The target is an ATP-binding protein from Streptomyces, or possibly one domain of it: MLVRNRRSANWSLEAAVWSPKKACSNVVRQLHDWGYREADQAAGDLTEALVRATVADGGRRVSLHLADQNRQALIVALSHRPGLAVADTAVLAELTSLGAVSCGTDTAEDGRRIWAVLDL

The starting design is a minibinder of 63 residues: MKRPYYYFANLMYAGIDQLGDDDEEAREILYELIEEALESGDEEAFNRAFSFYDRLMDRYFRQ

Backbone model:
């Protein structure tokens, strides 16, 4: 469903071992700035898991996108590893256990996406 | 219904809302790509829209 009350934030991160923690801090800070204070733990944990898996894809960098859409957060990570032949789905069970109400992964020409939706 | 498409469309439209006047052509291109993807429901159309969106956000926030 398209919504009118929407906002977003975007980051470009190195594909590095420190990037999951950095991403967690960025997302939690943004949610706080938007007025969401009770989702820090879940959003941080989901973001860290997403970015860790994305860094493991071995791409050049990681794109991280966050949207607030009617009090649901969408978090998306893109690996920028073109030509990844096999979509590893092991991360999805972890995302669900961390509180994602919906999550998935797919592969496009420019890399693998992993995404999660969290109620705020 | 294709729930992932609407979540991604809302993300990309929010990105359009962040663009300034200097990005009018890019805004128009992305808007059309998103609308085409939503109307068709085609996975390749969504991948084209998202690829353009990701590159645009990277350029806009890295300049």
């Amino acid at each position: 469903m398209l919504v009118r009350n929407r906002r977003s934030a975007n980051w470009s991160l190195e594909a590095a071992v420190w990037s999951p923690k950095k991403a967690c801090s960025n997302v939690v800070r943004q949610l706080h700035d938007w007025g969401y204070r009770e989702a820090d733990q879940a959003a941080g944990d989901l973001t860290e898991a997403l970015v860790r898996a994305t860094v493991a894809d071995g791409g050049r960098r990681v794109s991280l996108h966050l949207a607030d859409q009617n009090r649901q957060a969408l978090i998306v990570a893109l690996s920028h590893r073109p030509g990844l032949a096999v979509a590893d789905t092991a991360v999805l069970a972890e995302l669900t256990s961390l509180g994602a109400v919906s999550c998935g992964t797919d592969t496009a020409e420019d890399g693998r996406r992993i995404w999660a939706v969290l109620d705020l | 219904m294709k729930r992932p498409y609407y979540y991604f469309a809302n993300l990309m439209y929010a990105g359009i809302d962040q663009l300034g006047d200097d990005d009018e052509e890019a805004r128009e291109i992305l808007y059309e790509l998103i609308e085409e993807a939503l109307e068709s429901g085609d996975e390749e159309a969504f991948n084209r829209a998202f690829s353009f969106y990701d590159r645009l956000m990277d350029r806009y926030f890295r300049q």

The site is mostly a face of β-strands. On the target, L74, V76, L78, W115 and V117 form a hydrophobic patch, with H65 and A67 alongside. Polar and charged residues lie around it, among them R6, S8, N10, R61, S63, Q69, D106 and R113. The binder covers this face mainly with helices 1 and 3, and helix 1 also meets the target's N-terminal residues. All the structures here are models, and every change in binding comes from computation, not experiment.

Each round is compared with the baseline, the best design up to that point, which is initially the starting design. Substitutions always refer to the binder.

Round 1 makes F8H/L11W/A14V in helix 1, and the predicted loss is large. In the baseline, F8 rests on the target's V76 and W115, L11 on its H65, A67 and L74, and A14 on its R6 and R7. The variant cannot be placed on the target reliably, so there are no new contacts to read. Histidine brings polarity to a hydrophobic patch, while tryptophan and valine add bulk where the helix already lies against the target. Any of these could be responsible.

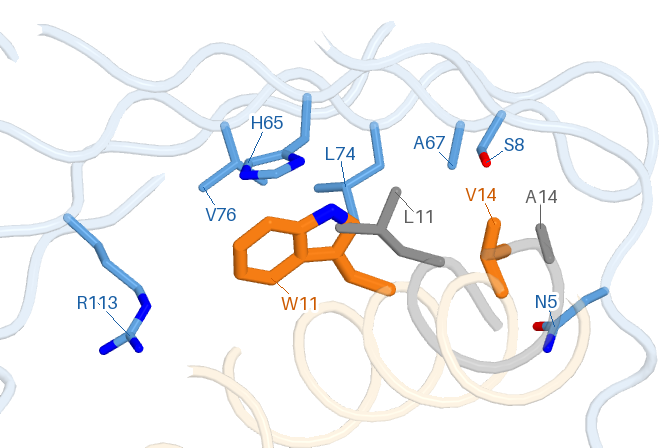
L11W and A14V near the target's S8, H65, A67, L74 and V76, with old side chains in gray, new ones in orange and target residues in blue. Dashes in these pictures mark polar contacts in a single prediction; a bond that most other predictions lack is treated as absent in the text.

Round 2 tries Q18R, further along helix 1, which outperforms the baseline in silico. The glutamine hydrogen-bonds to the target's S8, including its backbone. Arginine instead lies along S8 and hydrogen-bonds to the target's N10. Its length probably helps, since the aliphatic stem can pack while the polar tip reaches a more distant partner. The binder's M57 also gains contact with the target's H65, although hydrogen bonds from the binder's N10, Y53 and D58 are lost. Q18R is carried forward.

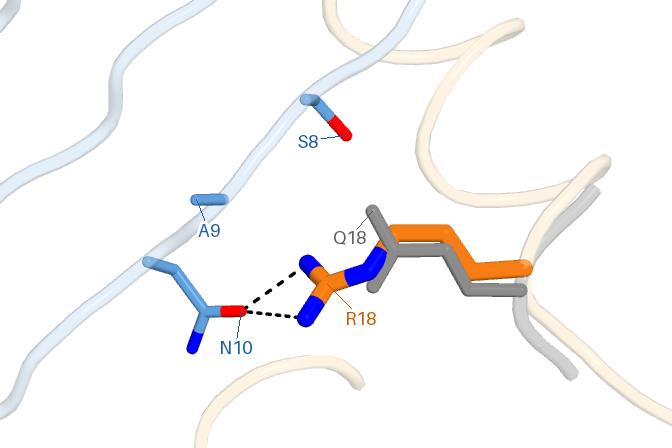
Q18R beside the target's S8, A9 and N10.

In round 3, N47D in helix 3 is predicted to be neutral. Both side chains sit against the target's A108, and the hydrogen bond to its R113 becomes a salt bridge. A salt bridge is not automatically an improvement: a charged group is costlier to take out of water, and that may cancel the added attraction. The baseline keeps N47.

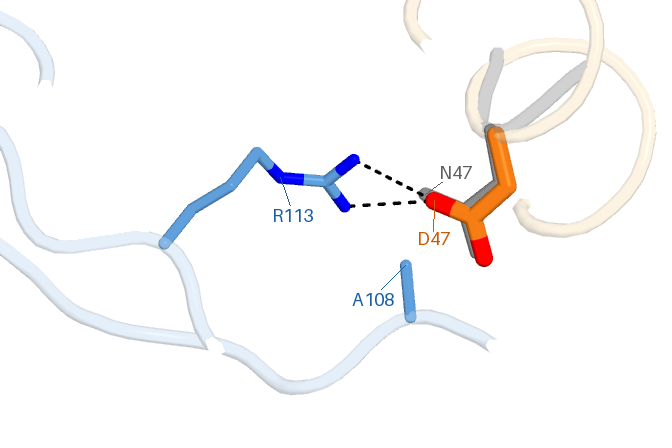
N47D with the target's A108 and R113.

Round 4 combines R3E/F8L/R18Q and comes out far behind in the prediction. The binder's R3 has a salt bridge to the target's D106, though it also sits near the like charge of R113, whereas glutamate only grazes the target's S102. Leucine at position 8 gives up the packing on the target's V76 and W115 for glancing contacts. Glutamine at 18 returns to the backbone of the target's S8 and lets go of its N10. With all of these changing together, the loss cannot be assigned from this variant alone.

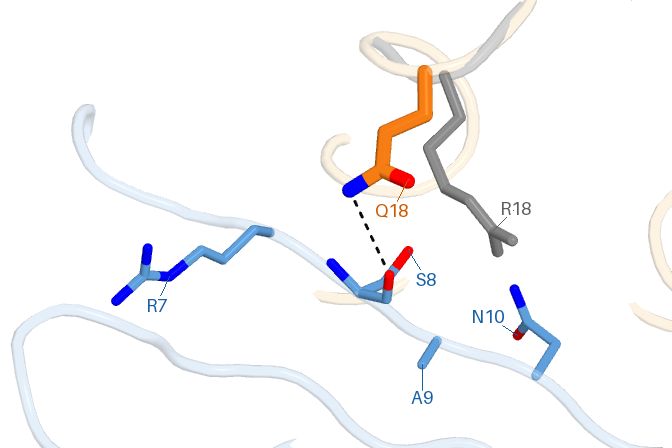
R18Q alongside the target's R7, S8, A9 and N10.

Round 5 takes F8L by itself, and it is predicted to be deleterious, though less so than the combination. Leucine again only brushes the target's L74, V76, D106 and R113, with no packing on W115. The salt bridge from the binder's R3 disappears as well. Hydrophobicity alone is evidently not enough here, and the likely reason is that a broad aromatic ring spans the patch in a way that a shorter, branched side chain cannot.

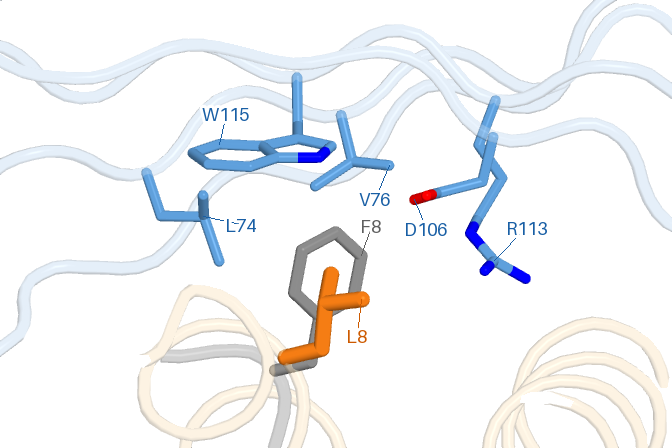
F8L among the target's L74, V76, D106, R113 and W115.

Round 6 brings D58N in helix 3, and the result is a predicted loss. Aspartate forms a salt bridge with the target's R61. Asparagine, nearly the same shape but uncharged, hydrogen-bonds to the target's S63 instead, and the binder's Y6, N10 and R18 each lose contact with a partner. The charge appears to be useful in this baseline. Compare round 3, where the same pair of side chains makes no difference next to another arginine: the value of a salt bridge depends on its surroundings.

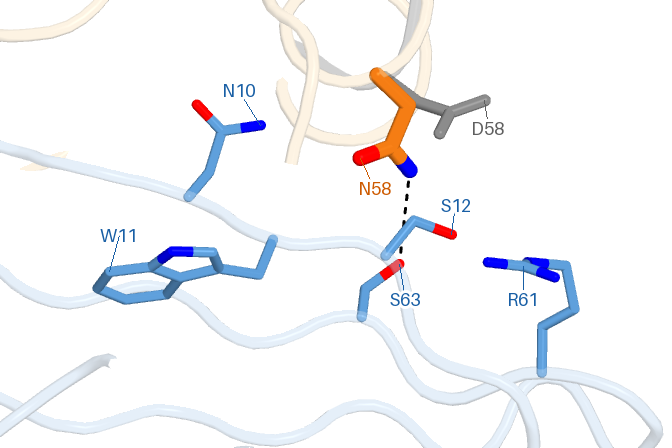
D58N near the target's N10, W11, S12, R61 and S63.

With L11Y/D58E/R62K, round 7 underperforms badly in silico. No dependable model of the complex emerges. D58E keeps the charge that faces the target's R61, and R62K keeps the charge of a loop residue that hardly reaches the target's S12. The least conservative change is L11Y, which puts a rigid ring and a hydroxyl where leucine fits against the target's H65, A67 and L74. It is the natural suspect, but it is not tested alone.

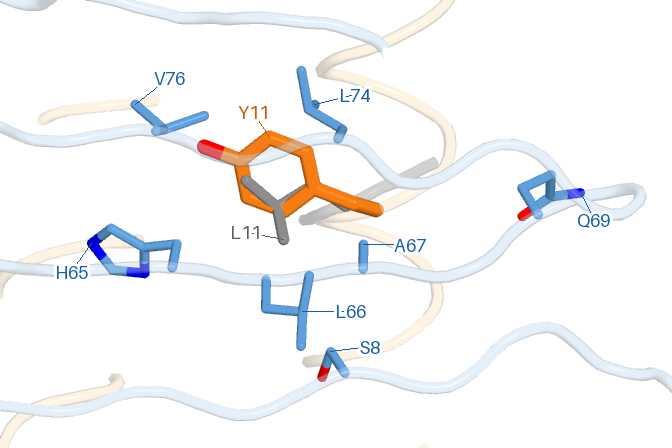
L11Y with the target's H65, A67, L74, V76 and nearby residues.

Round 8, P4A/Y7V/L11F, gives a large predicted loss. Alanine at position 4 still meets the target's W115. Valine at 7 keeps contact with the target's L74 but lacks the tyrosine's hydrogen bonds to Q69 and Q72 and its packing on V117. Phenylalanine at 11 retains the leucine's partners and adds the target's L66, while the binder's R3 loses its salt bridge. Touching more residues need not mean fitting better, and the ring may be crowding the site. The contacts do not settle which substitution costs most.

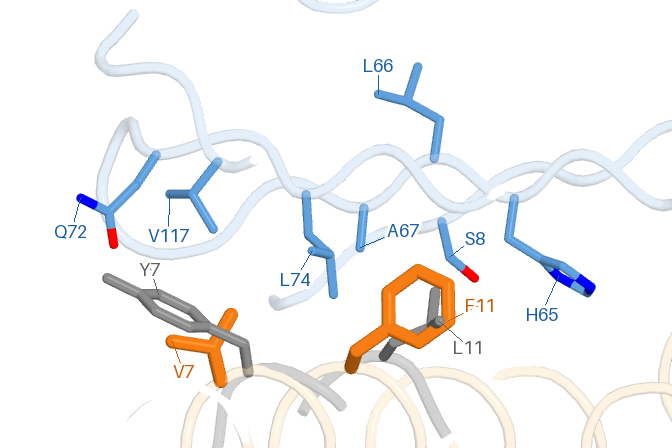
L11F and Y7V against the target's H65, L66, A67, Q72, L74 and V117.

In round 9, L11K/A14W/D58S falls far behind the baseline in the prediction, and its position on the target is uncertain. Each substitution carries a chemical risk. Lysine brings a charge to the largely nonpolar spot by the target's A67 and L74. Tryptophan needs much more room than alanine does against the target's R6 and R7. Serine cannot make the salt bridge to the target's R61.

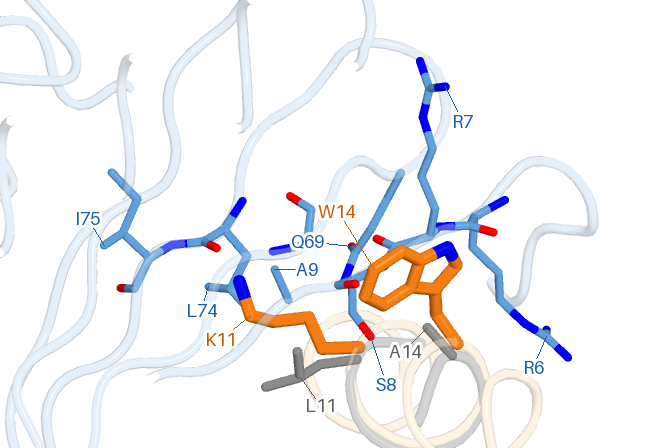
L11K and A14W, with the variant laid onto the earlier design's pose, near the target's R6, R7, S8, A67 and L74.

Round 10 changes the binder's first residue, M1T, with no appreciable predicted effect. Methionine only skims the target's C103, and threonine is just as loosely associated with S102, C103 and W115. A chain end with so little contact probably has little to gain or lose, and the baseline stands.

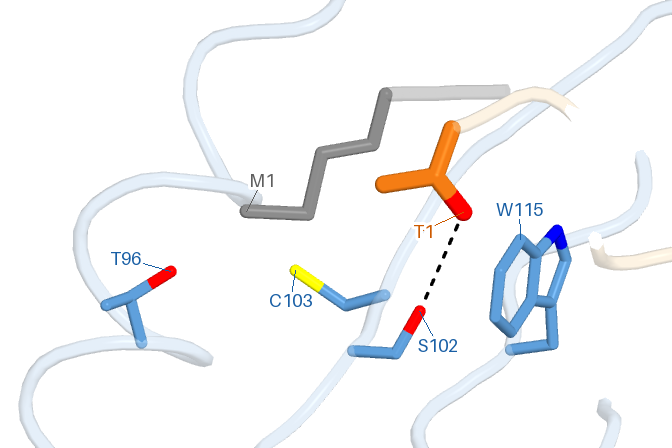
M1T near the target's T96, S102, C103 and W115.

Round 11 introduces Y6N/F50H/Q63E, which is predicted to be strongly deleterious. In the baseline, Y6 lies on the target's M1 and L2, and F50 on its R113. The binder's last residue, Q63, rests on the target's W11 and hydrogen-bonds to the backbone of its N10 and S12. The variant has no trustworthy placement to compare with this. Making both aromatic residues smaller and more polar plausibly weakens the packing of helices 1 and 3 at once, though the new charge at 63 may also contribute.

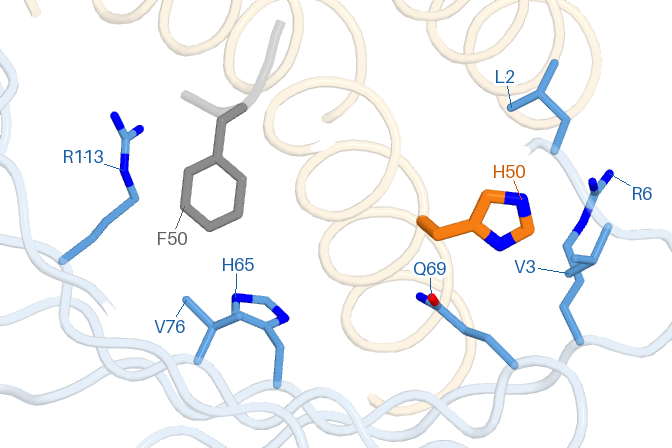
F50H, with the variant superimposed on the earlier design's pose, shown with target residues including H65, V76 and R113.

Round 12 makes P4I/L11M/R62S, for a predicted gain. Isoleucine takes over the proline's contact with the target's W115. Methionine keeps the target's H65, A67 and L74 and extends to V76. Serine at 62 hydrogen-bonds to the backbone of the target's S12, which arginine scarcely reached. Nearby, the binder's F8 gains the target's L74 as its Y7 shifts from that residue toward Q69, and the salt bridge from the binder's R3 is lost.

Methionine is unbranched and flexible, so it may settle into a space that suits rings or a charge poorly. This reading fits every variant at position 11, but the gain belongs to the three substitutions as a set. All are carried forward alongside R18.

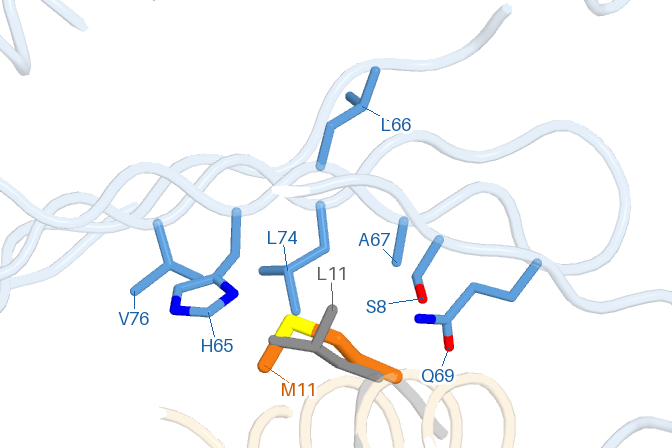
L11M among the target's H65, A67, L74, V76 and neighboring residues.

In round 13, R3K comes out level with the new baseline in the prediction. The arginine now makes only a passing contact with the target's M1, and lysine has no persistent partner at all. Exchanging one positive side chain for another at the margin changes little, and R3 stays.

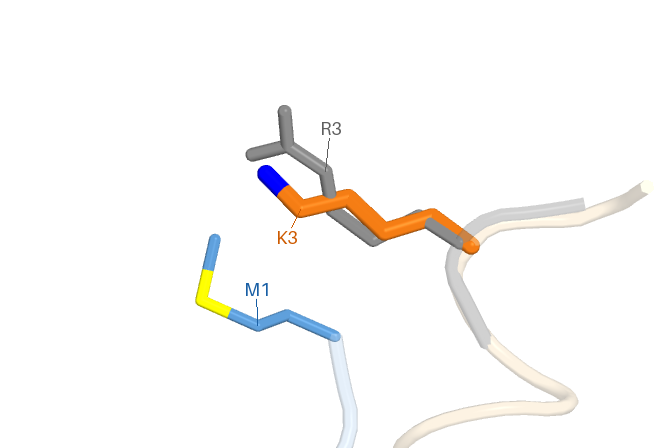
R3K and the target's M1.

Round 14 tests R3E/Y7G/R18Q, and the combination is predicted to be neutral. Glutamate at 3 hydrogen-bonds to the backbone of the target's M1, and glutamine at 18 bonds to the target's S8 in place of N10. Glycine at 7 preserves the backbone hydrogen bond to the target's Q69 but loses all the tyrosine's side-chain contacts with Q69, Q72 and V117.

It is surprising that removing a ring and reversing an earlier gain leave no net cost. New contacts from the binder's M11, Y53 and D54 may compensate, but the explanation is unclear. The result does caution against blaming round 8 simply on the missing tyrosine. The baseline is unchanged.

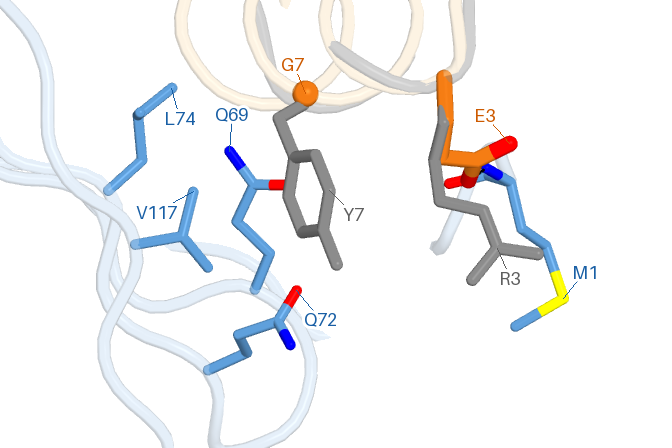
Y7G and R3E with the target's M1, Q69, Q72, L74 and V117.

Round 15, I4Y, brings neither a predicted gain nor a loss. Tyrosine still packs on the target's W115 and adds a hydrogen bond to its D106. Meanwhile, the binder's Y7 trades side-chain contacts with the target's Q69 and Q72 for L74 and W115. The local packing seems to be rearranged without being improved, so I4 is retained.

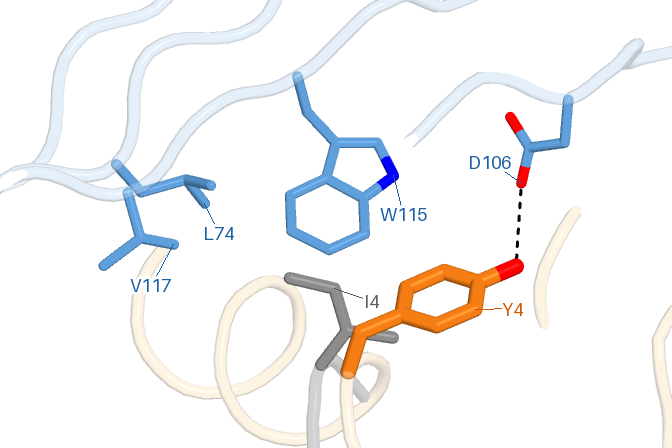
I4Y beside the target's L74, D106, W115 and V117.

For round 16 the substitutions are N10Q/Y53K/M57R, and the variant underperforms by a wide margin in silico. The binder's N10 hydrogen-bonds to the target's Q69 and to the backbone of its M1 and V3. Glutamine, just one methylene longer, touches V3 and Q69 but makes none of those bonds. In helix 3, lysine at 53 loses the tyrosine's packing on the target's H65, and arginine at 57 abandons the methionine's hold on the target's N10 and H65. Both the broken hydrogen-bond network and the replacement of packing residues with charges are plausible causes.

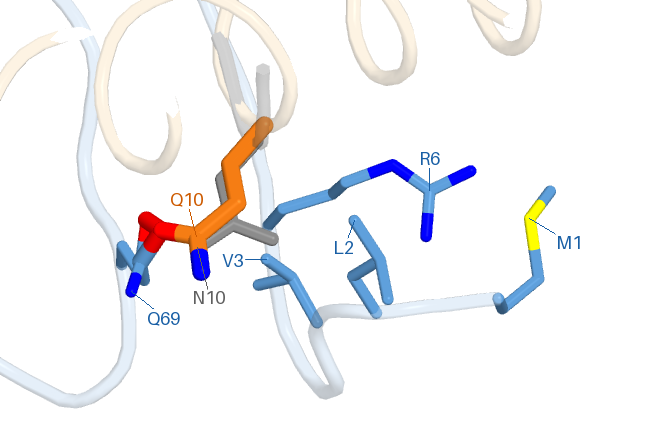
N10Q near the target's M1, L2, V3, R6 and Q69.

Round 17 makes Y7L/F8Y/D58E and roughly ties with the baseline in the prediction. Leucine at 7 keeps the target's Q69 and V117 but loses Q72. Tyrosine at 8 remains on the target's L74 and V76, exchanging contact with W115 for hydrogen bonds to D106 and R113. Glutamate at 58 forms a salt bridge with the target's R61, from which the aspartate has drifted in this baseline, while the binder's S62 loses its hydrogen bond. These gains and losses may offset one another, and none of the substitutions is kept.

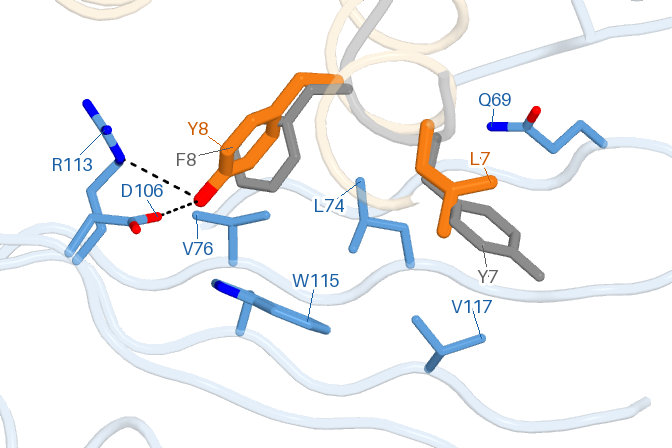
F8Y and Y7L with the target's Q69, L74, V76, D106, R113, W115 and V117.

The best design overall is the one from round 12, which carries P4I/L11M/Q18R/R62S. It comes out far ahead of the starting design in the prediction, and its interface is modelled with confidence.

Its sequence is: MKRIYYYFANMMYAGIDRLGDDDEEAREILYELIEEALESGDEEAFNRAFSFYDRLMDRYFSQ

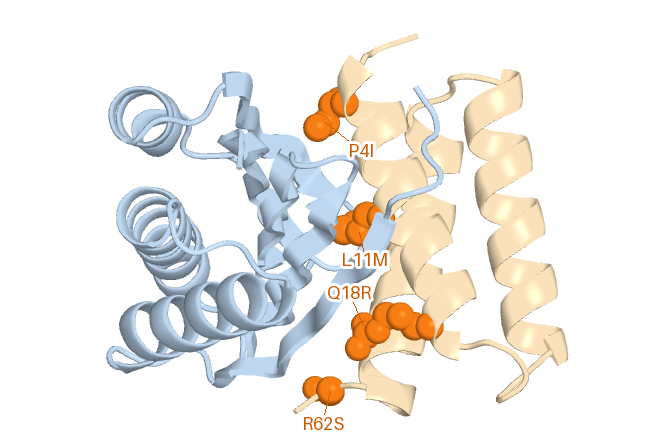
The whole final complex, with the target in pale blue, the binder in pale orange and the side chains that differ from the start as orange spheres.

For this target, the predictions favor a helix that presents an aromatic ring at binder position 8, over the target's L74 and V76, and a flexible nonpolar side chain at 11, against the target's H65, A67 and L74. Leucine at 8 is unfavorable even alone. Rings or lysine at 11, and anything larger than alanine at 14, are best treated with caution, though they appear only in combinations. The same level of evidence supports keeping the binder's N10 for its hydrogen bonds to the target's N-terminal backbone, and its Y6, F50, Y53 and M57 as packing residues, without making them more polar or charged.

Around this core, the predictions lean toward arginine at binder position 18, reaching the target's N10, and an acidic residue at 58, facing the target's R61, although both preferences may depend on the rest of the design. Serine at 62, by the backbone of the target's S12, is part of the best combination. Binder positions 1, 3, 4 and 47 accept some variation, as does 7 in some combinations. An extra hydrogen bond or salt bridge at these positions is not, by itself, a reason to expect tighter binding.